The site in question asks a binder to hold on to a helical surface that is mostly polar. Acidic side chains, glutamines and lysines surround just a few hydrophobic ones, and water already serves the polar groups well. A binder that pushes that water aside has to offer something in exchange.

The target is a DUF488 family protein from Bacilli, possibly just one domain of it, with this sequence: MIQKKRIYDQYLADSDGKRILVDRLWPRGVKKSDAHVDDWAKALAPSNGLRKAWHQGDIDYSRFAQDYQKELSESDDAQAYCQKLLDWESQGTVTLLYAAKNQEENHVLVLMDYLDQFNKETEK

The starting design is a 68-residue minibinder: MTLEELEERIREIIGQTGRVMRIFTEEAKESPDPKAGAEWLARIAKMMAKFARNLIEKAIEEYRASQQ

Backbone model:
């Protein structure tokens, strides 16, 4: 199972499984020693230019989602990490960690939708 | 879609697969347990082969649909 959780939420050692940070920058106010982050997947974070364009209102969320998924598809490092996430998911829970407060529109929801499509392609 | 575009798509899928496999091979060399690293690499390679096949099949379907 792949799930999302804000990095500021409670660490649940029995249920969180592999904890993967998918933000470009380390979250403010979080000590690395306290974070229980198993790996920092910078390759899965949206590019700085794309994130800026969305936050400034130059593009809406729908366009952000399309462009972000294109970035994931075109990056060898991102593709490698997607395969690692799917391999870890086959063995247990993966928790994608992020700092964003907006629970309805964020890059982690886009990434999870992308992984669902990726997972369907691999299950054929 | 043209036949040249289909060929380019297939080349890109295969090329990316090869590049990603090399990334995993380098990571497997970092494993403190060589047997576990090799087993992990084999599992990943099987997953990637299935994914690459599915992408190629999808590209071929798109080409065939464009010829009707």
């Amino acid at each position: 199972m792949i799930q999302k959780k804000r990095i500021y939420d409670q660490y649940l050692a029995d249920s969180d499984g592999k904890r993967i940070l998918v933000d470009r920058l380390w979250p403010r106010g979080v000590k690395k020693s306290d974070a229980h982050v198993d790996d920092w997947a910078k390759a899965l974070a949206p590019s700085n230019g794309l994130r800026k364009a969305w936050h400034q209102g130059d593009i809406d969320y729908s366009r952000f989602a399309q462009d972000y998924q294109k970035e994931l598809s075109e990056s060898d490092d991102a593709q490698a990490y997607c395969q690692k996430l799917l391999d870890w998911e086959s063995q247990g829970t993966v928790t994608l960690l992020y700092a964003a407060k907006n629970q309805e529109e964020n890059h982690v929801l886009v990434l999870m939708d992308y992984l669902d499509q990726f997972n369907k392609e691999t299950e054929k | 879609m043209t036949l040249e575009e289909l060929e380019e798509r297939i080349r890109e899928i295969i090329g990316q697969t090869g590049r990603v496999m090399r990334i995993f091979t380098e990571e497997a060399k970092e494993s403190p347990d060589p047997k576990a690293g090799a087993e992990w690499l084999a599992r990943i390679a099987k997953m990637m082969a299935k994914f690459a096949r599915n992408l190629i099949e999808k590209a071929i379907e798109e080409y065939r649909a464009s010829q009707q």

All structures and effects on binding described here are computed, not measured, and they may be mistaken. Each step makes one mutation in the reference, meaning the best design so far, and is judged against it.

The first step puts phenylalanine in place of Asn54, on the binder's second helix. The asparagine hydrogen-bonds to the backbone of target Glu121 and lies against Glu121 and Lys124. Predicted affinity stays about level. The ring rests on target Gln117, Phe118 and Glu121, so added packing may simply offset the lost hydrogen bond. Asn54 stays.

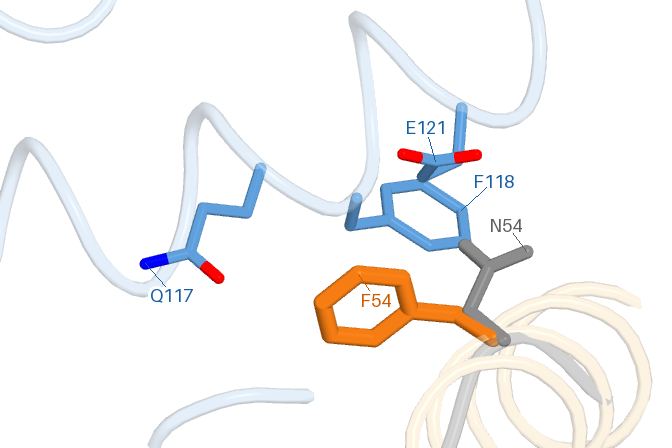
Phenylalanine in place of Asn54 near Gln117, Phe118 and Glu121, with the old binder laid onto the new pose (old side chain gray, new one orange, target residues blue). Each close-up shows one of several predicted models, with close polar atoms joined by dashes; only those that persist from model to model count as bonds in the text.

Next comes phenylalanine in place of Arg43, a second-helix residue that forms a salt bridge with target Asp87. The result is a large predicted loss, and the mutation is dropped. The variant cannot be placed reliably on the target, so there are no new contacts to read. A plausible cause is that the aspartate loses a positive partner and faces a ring that cannot hydrogen-bond to it.

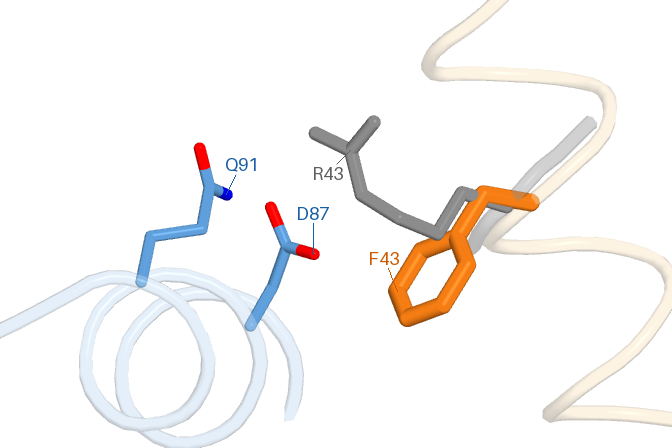
Phenylalanine in place of Arg43, laid onto the earlier design's pose beside target Asp87 and Gln91.

Step three tries valine in place of Lys58, which lies farther along that helix and only grazes target Glu121. No real change in affinity is expected. Valine grazes the same residue, suggesting that the lysine's charge contributes little from this distance. The reference keeps Lys58.

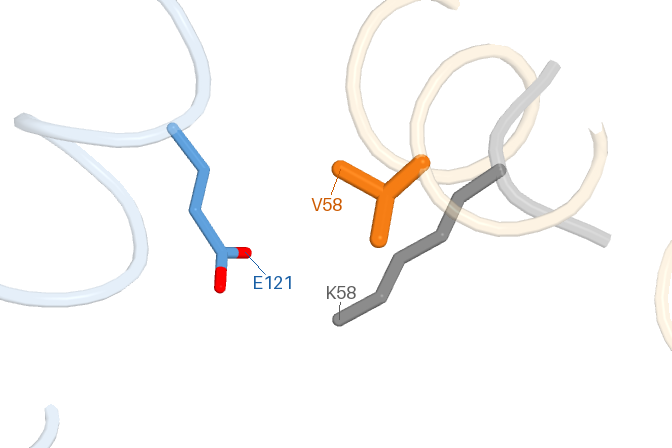
Valine in place of Lys58, near target Glu121.

On the first helix, step four puts leucine in place of Phe24, whose ring sits against target Ala80, Gln83 and Lys84. This is expected to enhance affinity greatly, and the variant becomes the reference. Leucine contacts Ala80 and Lys84, while binder Val20 gains packing against target Gln79 and binder Trp40 against Lys84. A smaller side chain that is still hydrophobic probably lets the surrounding residues settle closer to the target helix.

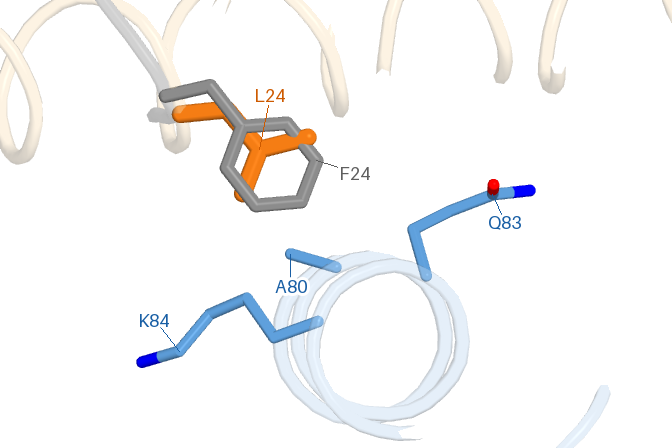
Leucine in place of Phe24, with target Ala80, Gln83 and Lys84.

Step five places serine in place of Gln16, a first-helix residue that hydrogen-bonds to target Asp76 and to the backbone of Ser73. A large loss of affinity is predicted, so Gln16 is retained. Serine makes only faint contact with Asp76. Its hydroxyl can form hydrogen bonds in principle, but the side chain seems too short to deliver it to either partner.

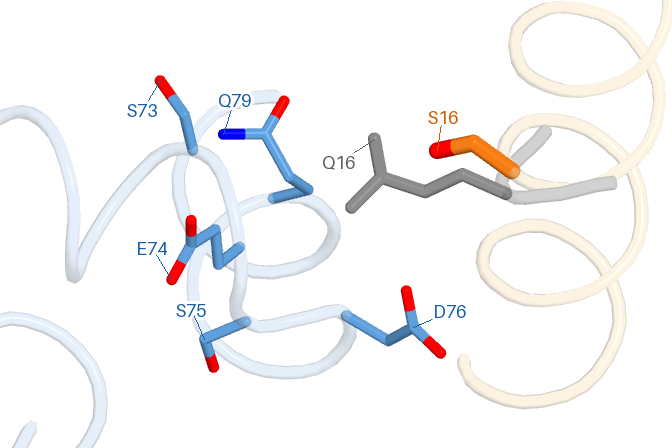
Serine in place of Gln16, beside the target stretch from Ser73 to Asp76 and Gln79.

Step six introduces arginine in place of Phe51, on the second helix, where the ring lies against target Phe118 and Glu121. The outcome is a predicted gain, and Arg51 joins Leu24 in the reference. Arginine keeps that packing and adds a salt bridge to Glu121 and a hydrogen bond to target Gln79, although binder Arg43 loses some packing on Asp87. The likely advantage is that arginine does two jobs: its carbon chain covers hydrophobic surface while its charged tip satisfies the polar neighbors.

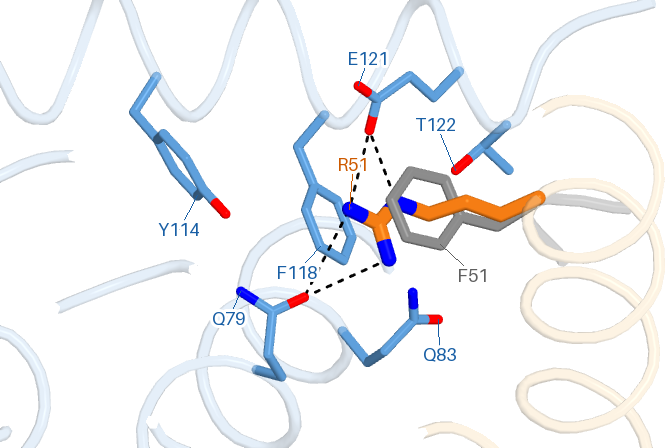
Arginine in place of Phe51, among target residues including Gln79, Phe118 and Glu121.

Histidine in place of Arg51 follows, altering the residue that now links target Gln79, Phe118 and Glu121. This is expected to reduce affinity and is set aside. Histidine touches only Phe118. In addition, binder Met47 loses contact with target Thr122, and binder Asn54 loses its hydrogen bonds to the backbone of Glu121 and Glu123. Shorter and usually neutral, histidine probably cannot supply arginine's reach or charge.

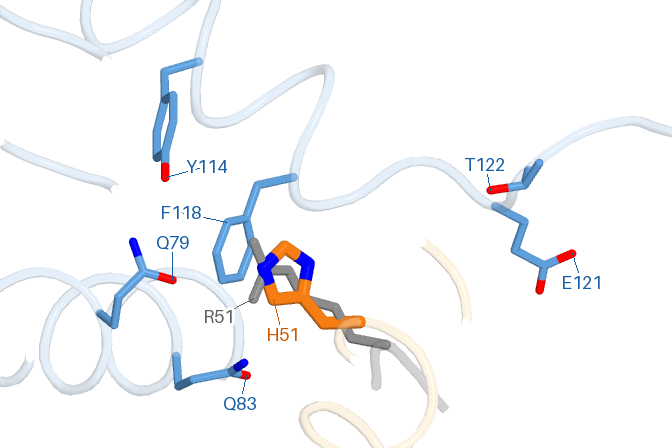
Histidine in place of Arg51, with target Gln79, Phe118, Glu121 and their neighbors.

Step eight tests asparagine in place of Arg51, against the same reference contacts with Gln79, Phe118 and Glu121. Here the prediction is a loss, and arginine stays. Asparagine retains only the Phe118 contact. Binder Asn54 gains packing on Glu121 but gives up its bond to the Glu123 backbone, and binder Leu55 comes away from Glu121. Polarity alone appears insufficient when the side chain is short and uncharged.

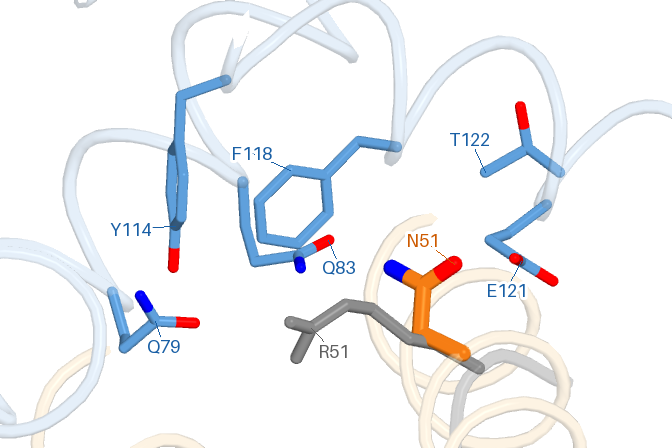
Asparagine in place of Arg51, with target residues including Gln79, Phe118 and Glu121.

Step nine puts isoleucine in place of Arg53, a second-helix residue that hydrogen-bonds to the backbone of target Lys124. Affinity is expected to remain much the same, and the reference stands. Isoleucine has no lasting contact with the target. Lys124 ends the chain shown, and a bond to such an exposed, possibly mobile residue may be worth little.

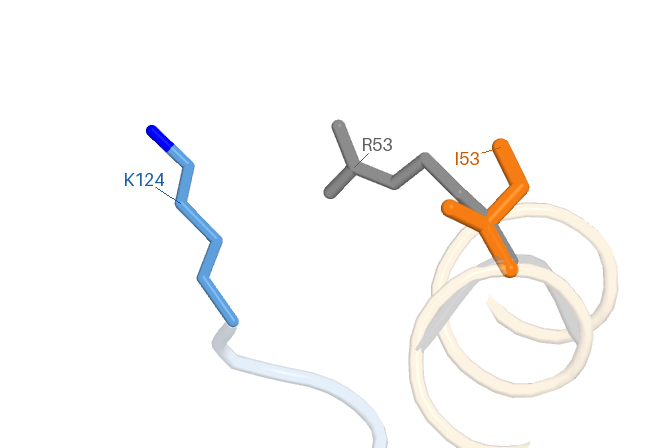
Isoleucine in place of Arg53, near target Lys124.

Back on the first helix, step ten puts asparagine in place of Leu24, which in the current reference nestles against target Ala80, Gln83 and Lys84. The mutation is expected to reduce affinity sharply and is discarded. No dependable bound arrangement emerges. Asparagine is close to leucine in size, so the likely trouble is a polar amide over a nonpolar patch, along with a weaker tendency to form helix. Shrinking the original phenylalanine seems to help only if the side chain stays hydrophobic.

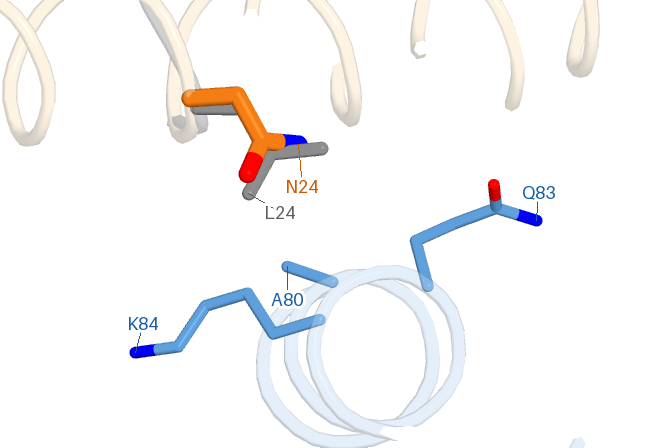
Asparagine in place of Leu24, laid onto the earlier design's pose with target Ala80, Gln83 and Lys84.

Step eleven tries alanine in place of Ser31, a binder loop residue with no persistent target contact. Neither a gain nor a loss is predicted. Alanine also stays clear of the target, which probably explains the indifference, and Ser31 is kept.

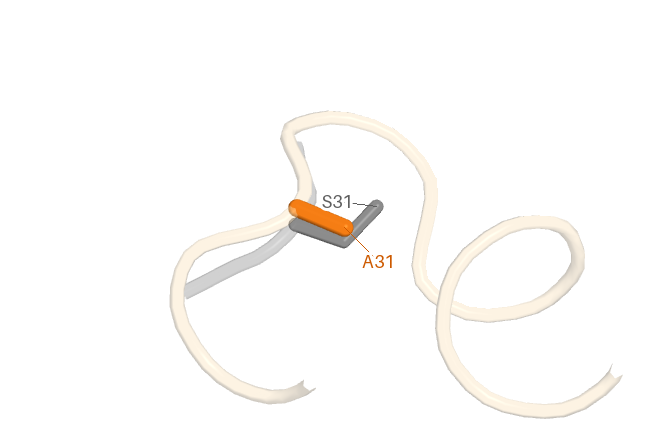
Alanine in place of Ser31, with no target residue close enough to draw.

Step twelve puts tyrosine in place of Arg51, the partner of target Gln79, Phe118 and Glu121. A predicted loss results, leaving arginine in the reference. Tyrosine lies against Phe118 and Glu121 but makes neither the salt bridge nor the bond to Gln79. Binder Lys58 now pairs with Glu121, apparently without making up the difference, and binder Asn54 loses its bond to the Glu123 backbone. As with the original phenylalanine, packing alone seems to leave this pocket's polar groups underserved.

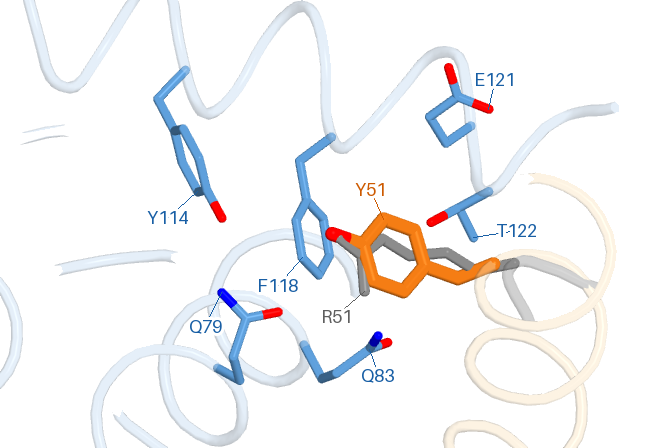
Tyrosine in place of Arg51, with target Gln79, Phe118, Glu121 and nearby residues.

In step thirteen, tyrosine goes in place of Arg53, the residue bonded to the backbone of target Lys124. The computed affinity hardly moves. Tyrosine finds no stable partner on the target, so its larger surface apparently goes unused, and it is not adopted.

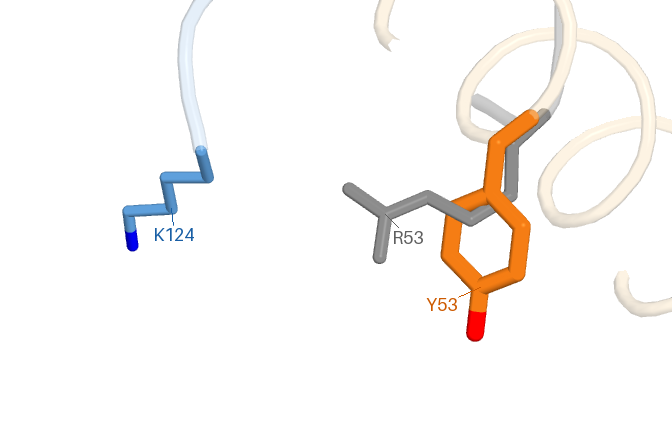
Tyrosine in place of Arg53, near target Lys124.

Step fourteen puts serine in place of Asn54, which in this reference hydrogen-bonds to the backbone of target Glu121 and Glu123. The predicted effect is neutral, so asparagine remains. Serine merely rests against Glu121. Together with the earlier phenylalanine, this suggests that the backbone bonds made from here are dispensable.

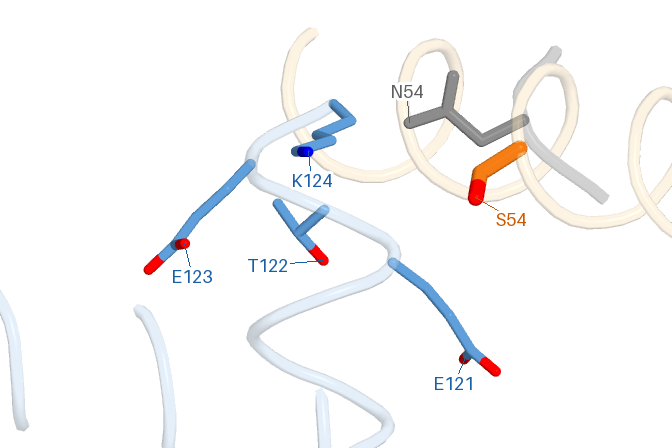
Serine in place of Asn54, beside target Glu121 through Lys124.

Leucine in place of Arg53 is step fifteen, again replacing the link to the backbone of target Lys124. Little difference in affinity is expected, and the reference is unchanged. Leucine makes no sustained target contact. Branched and aromatic replacements alike do about as well as arginine, so this position probably contributes little.

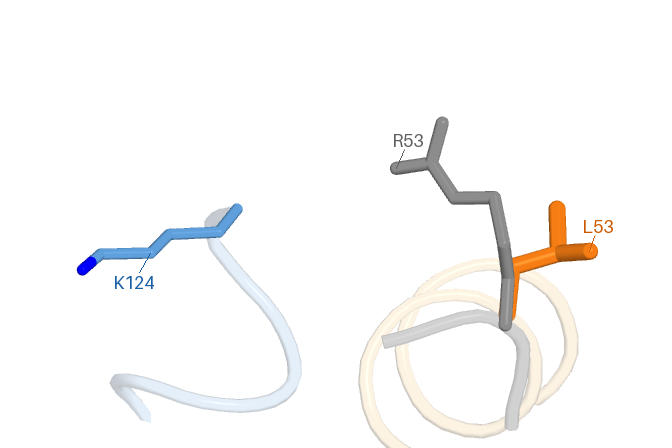
Leucine in place of Arg53, near target Lys124.

Step sixteen brings histidine in place of Lys50, a second-helix residue that brushes target Glu121, Thr122 and Lys124. Predicted affinity is essentially unaltered, and Lys50 stays. Histidine leans on Lys124 and hydrogen-bonds to its backbone. Making a bond at this chain end seems to matter as little as breaking one.

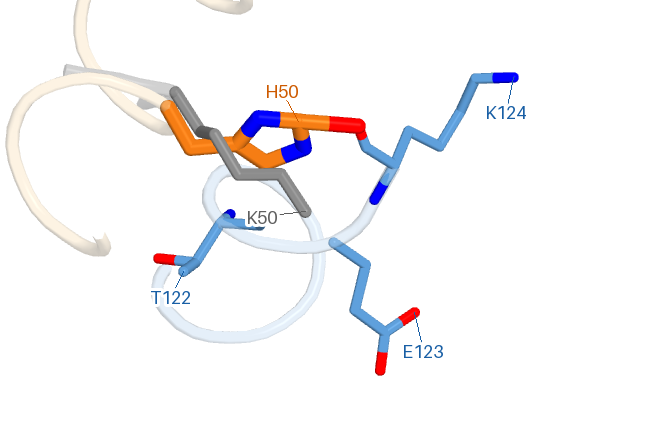
Histidine in place of Lys50, with target Thr122, Glu123 and Lys124.

Step seventeen tries arginine in place of Met47, which sits on the second helix against target Leu86 and Thr122. The prediction shows no appreciable change, and methionine is retained. Arginine keeps the Thr122 contact but not the one with Leu86, and binder Trp40 loses its hydrogen bond to target Asp87. The contacts do not explain why these losses are tolerated.

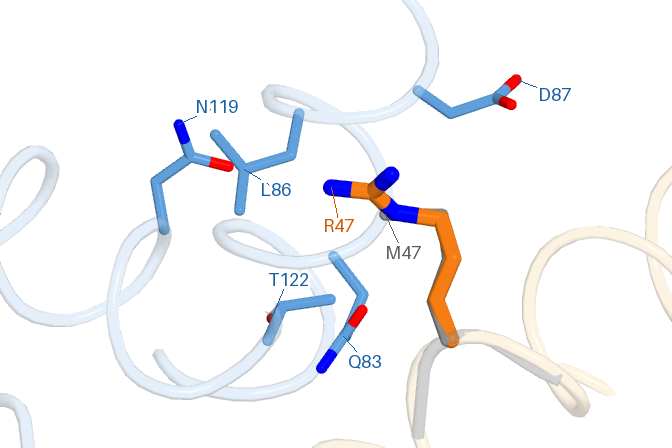
Arginine in place of Met47, among target residues including Leu86, Asp87 and Thr122.

Step eighteen puts serine in place of Lys50, with its light touches on target Glu121, Thr122 and Lys124. Affinity is expected to hold steady, so the mutation is not carried forward. Serine hydrogen-bonds to the backbone of Thr122, but an exposed bond like this may do little more than replace one to water.

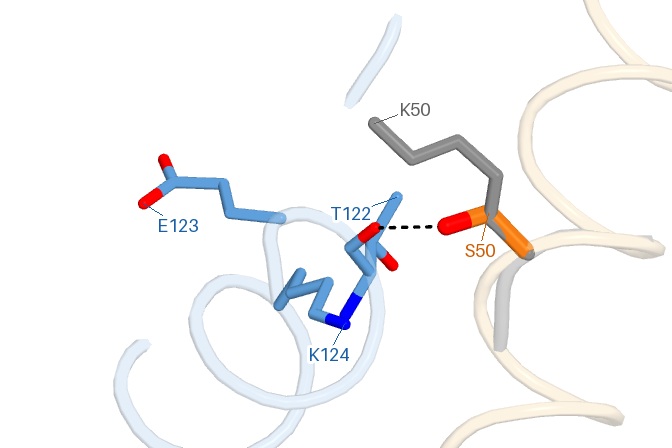
Serine in place of Lys50, with target Thr122, Glu123 and Lys124.

The best design overall carries leucine in place of Phe24 and arginine in place of Phe51. It shows a large predicted gain over the start, and its interface is modelled with confidence.

Its sequence is: MTLEELEERIREIIGQTGRVMRILTEEAKESPDPKAGAEWLARIAKMMAKRARNLIEKAIEEYRASQQ

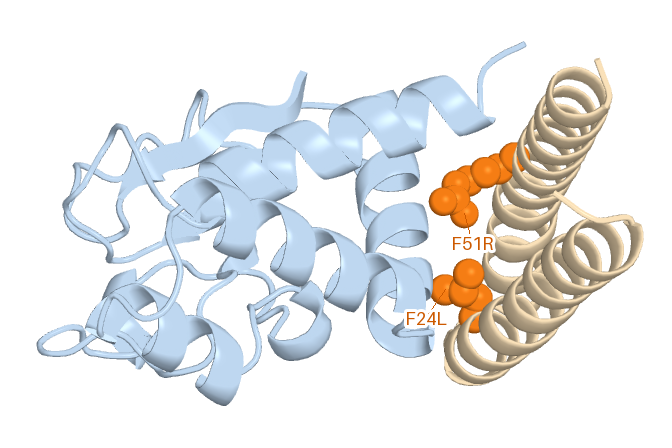
The whole final complex, with the target pale blue, the binder pale orange and the side chains that differ from the start as orange spheres.

The predictions favor a binder that combines compact hydrophobic packing with long polar side chains around it. Position 24 wants a moderately sized nonpolar residue such as leucine over target Ala80, Gln83 and Lys84. Position 16 needs glutamine's reach toward Ser73 and Asp76, and position 43 favors arginine opposite Asp87. At position 51, arginine is the best of those tried, covering Phe118 while engaging Gln79 and Glu121. Binder Arg19 and Glu27 add salt bridges to Asp76 and Lys84, and Val20, Ile23, Trp40, Ile44, Met48 and Leu55 add packing, though none of these is tested by mutation.

The same predictions argue against a bulky ring or a polar amide at 24, a short side chain at 16, phenylalanine at 43, and rings or short neutral residues at 51. Binder positions 31, 47, 50, 53, 54 and 58 tolerate the mutations tried without benefiting from them, and extra hydrogen bonds to the target's terminal backbone are expected to offer little.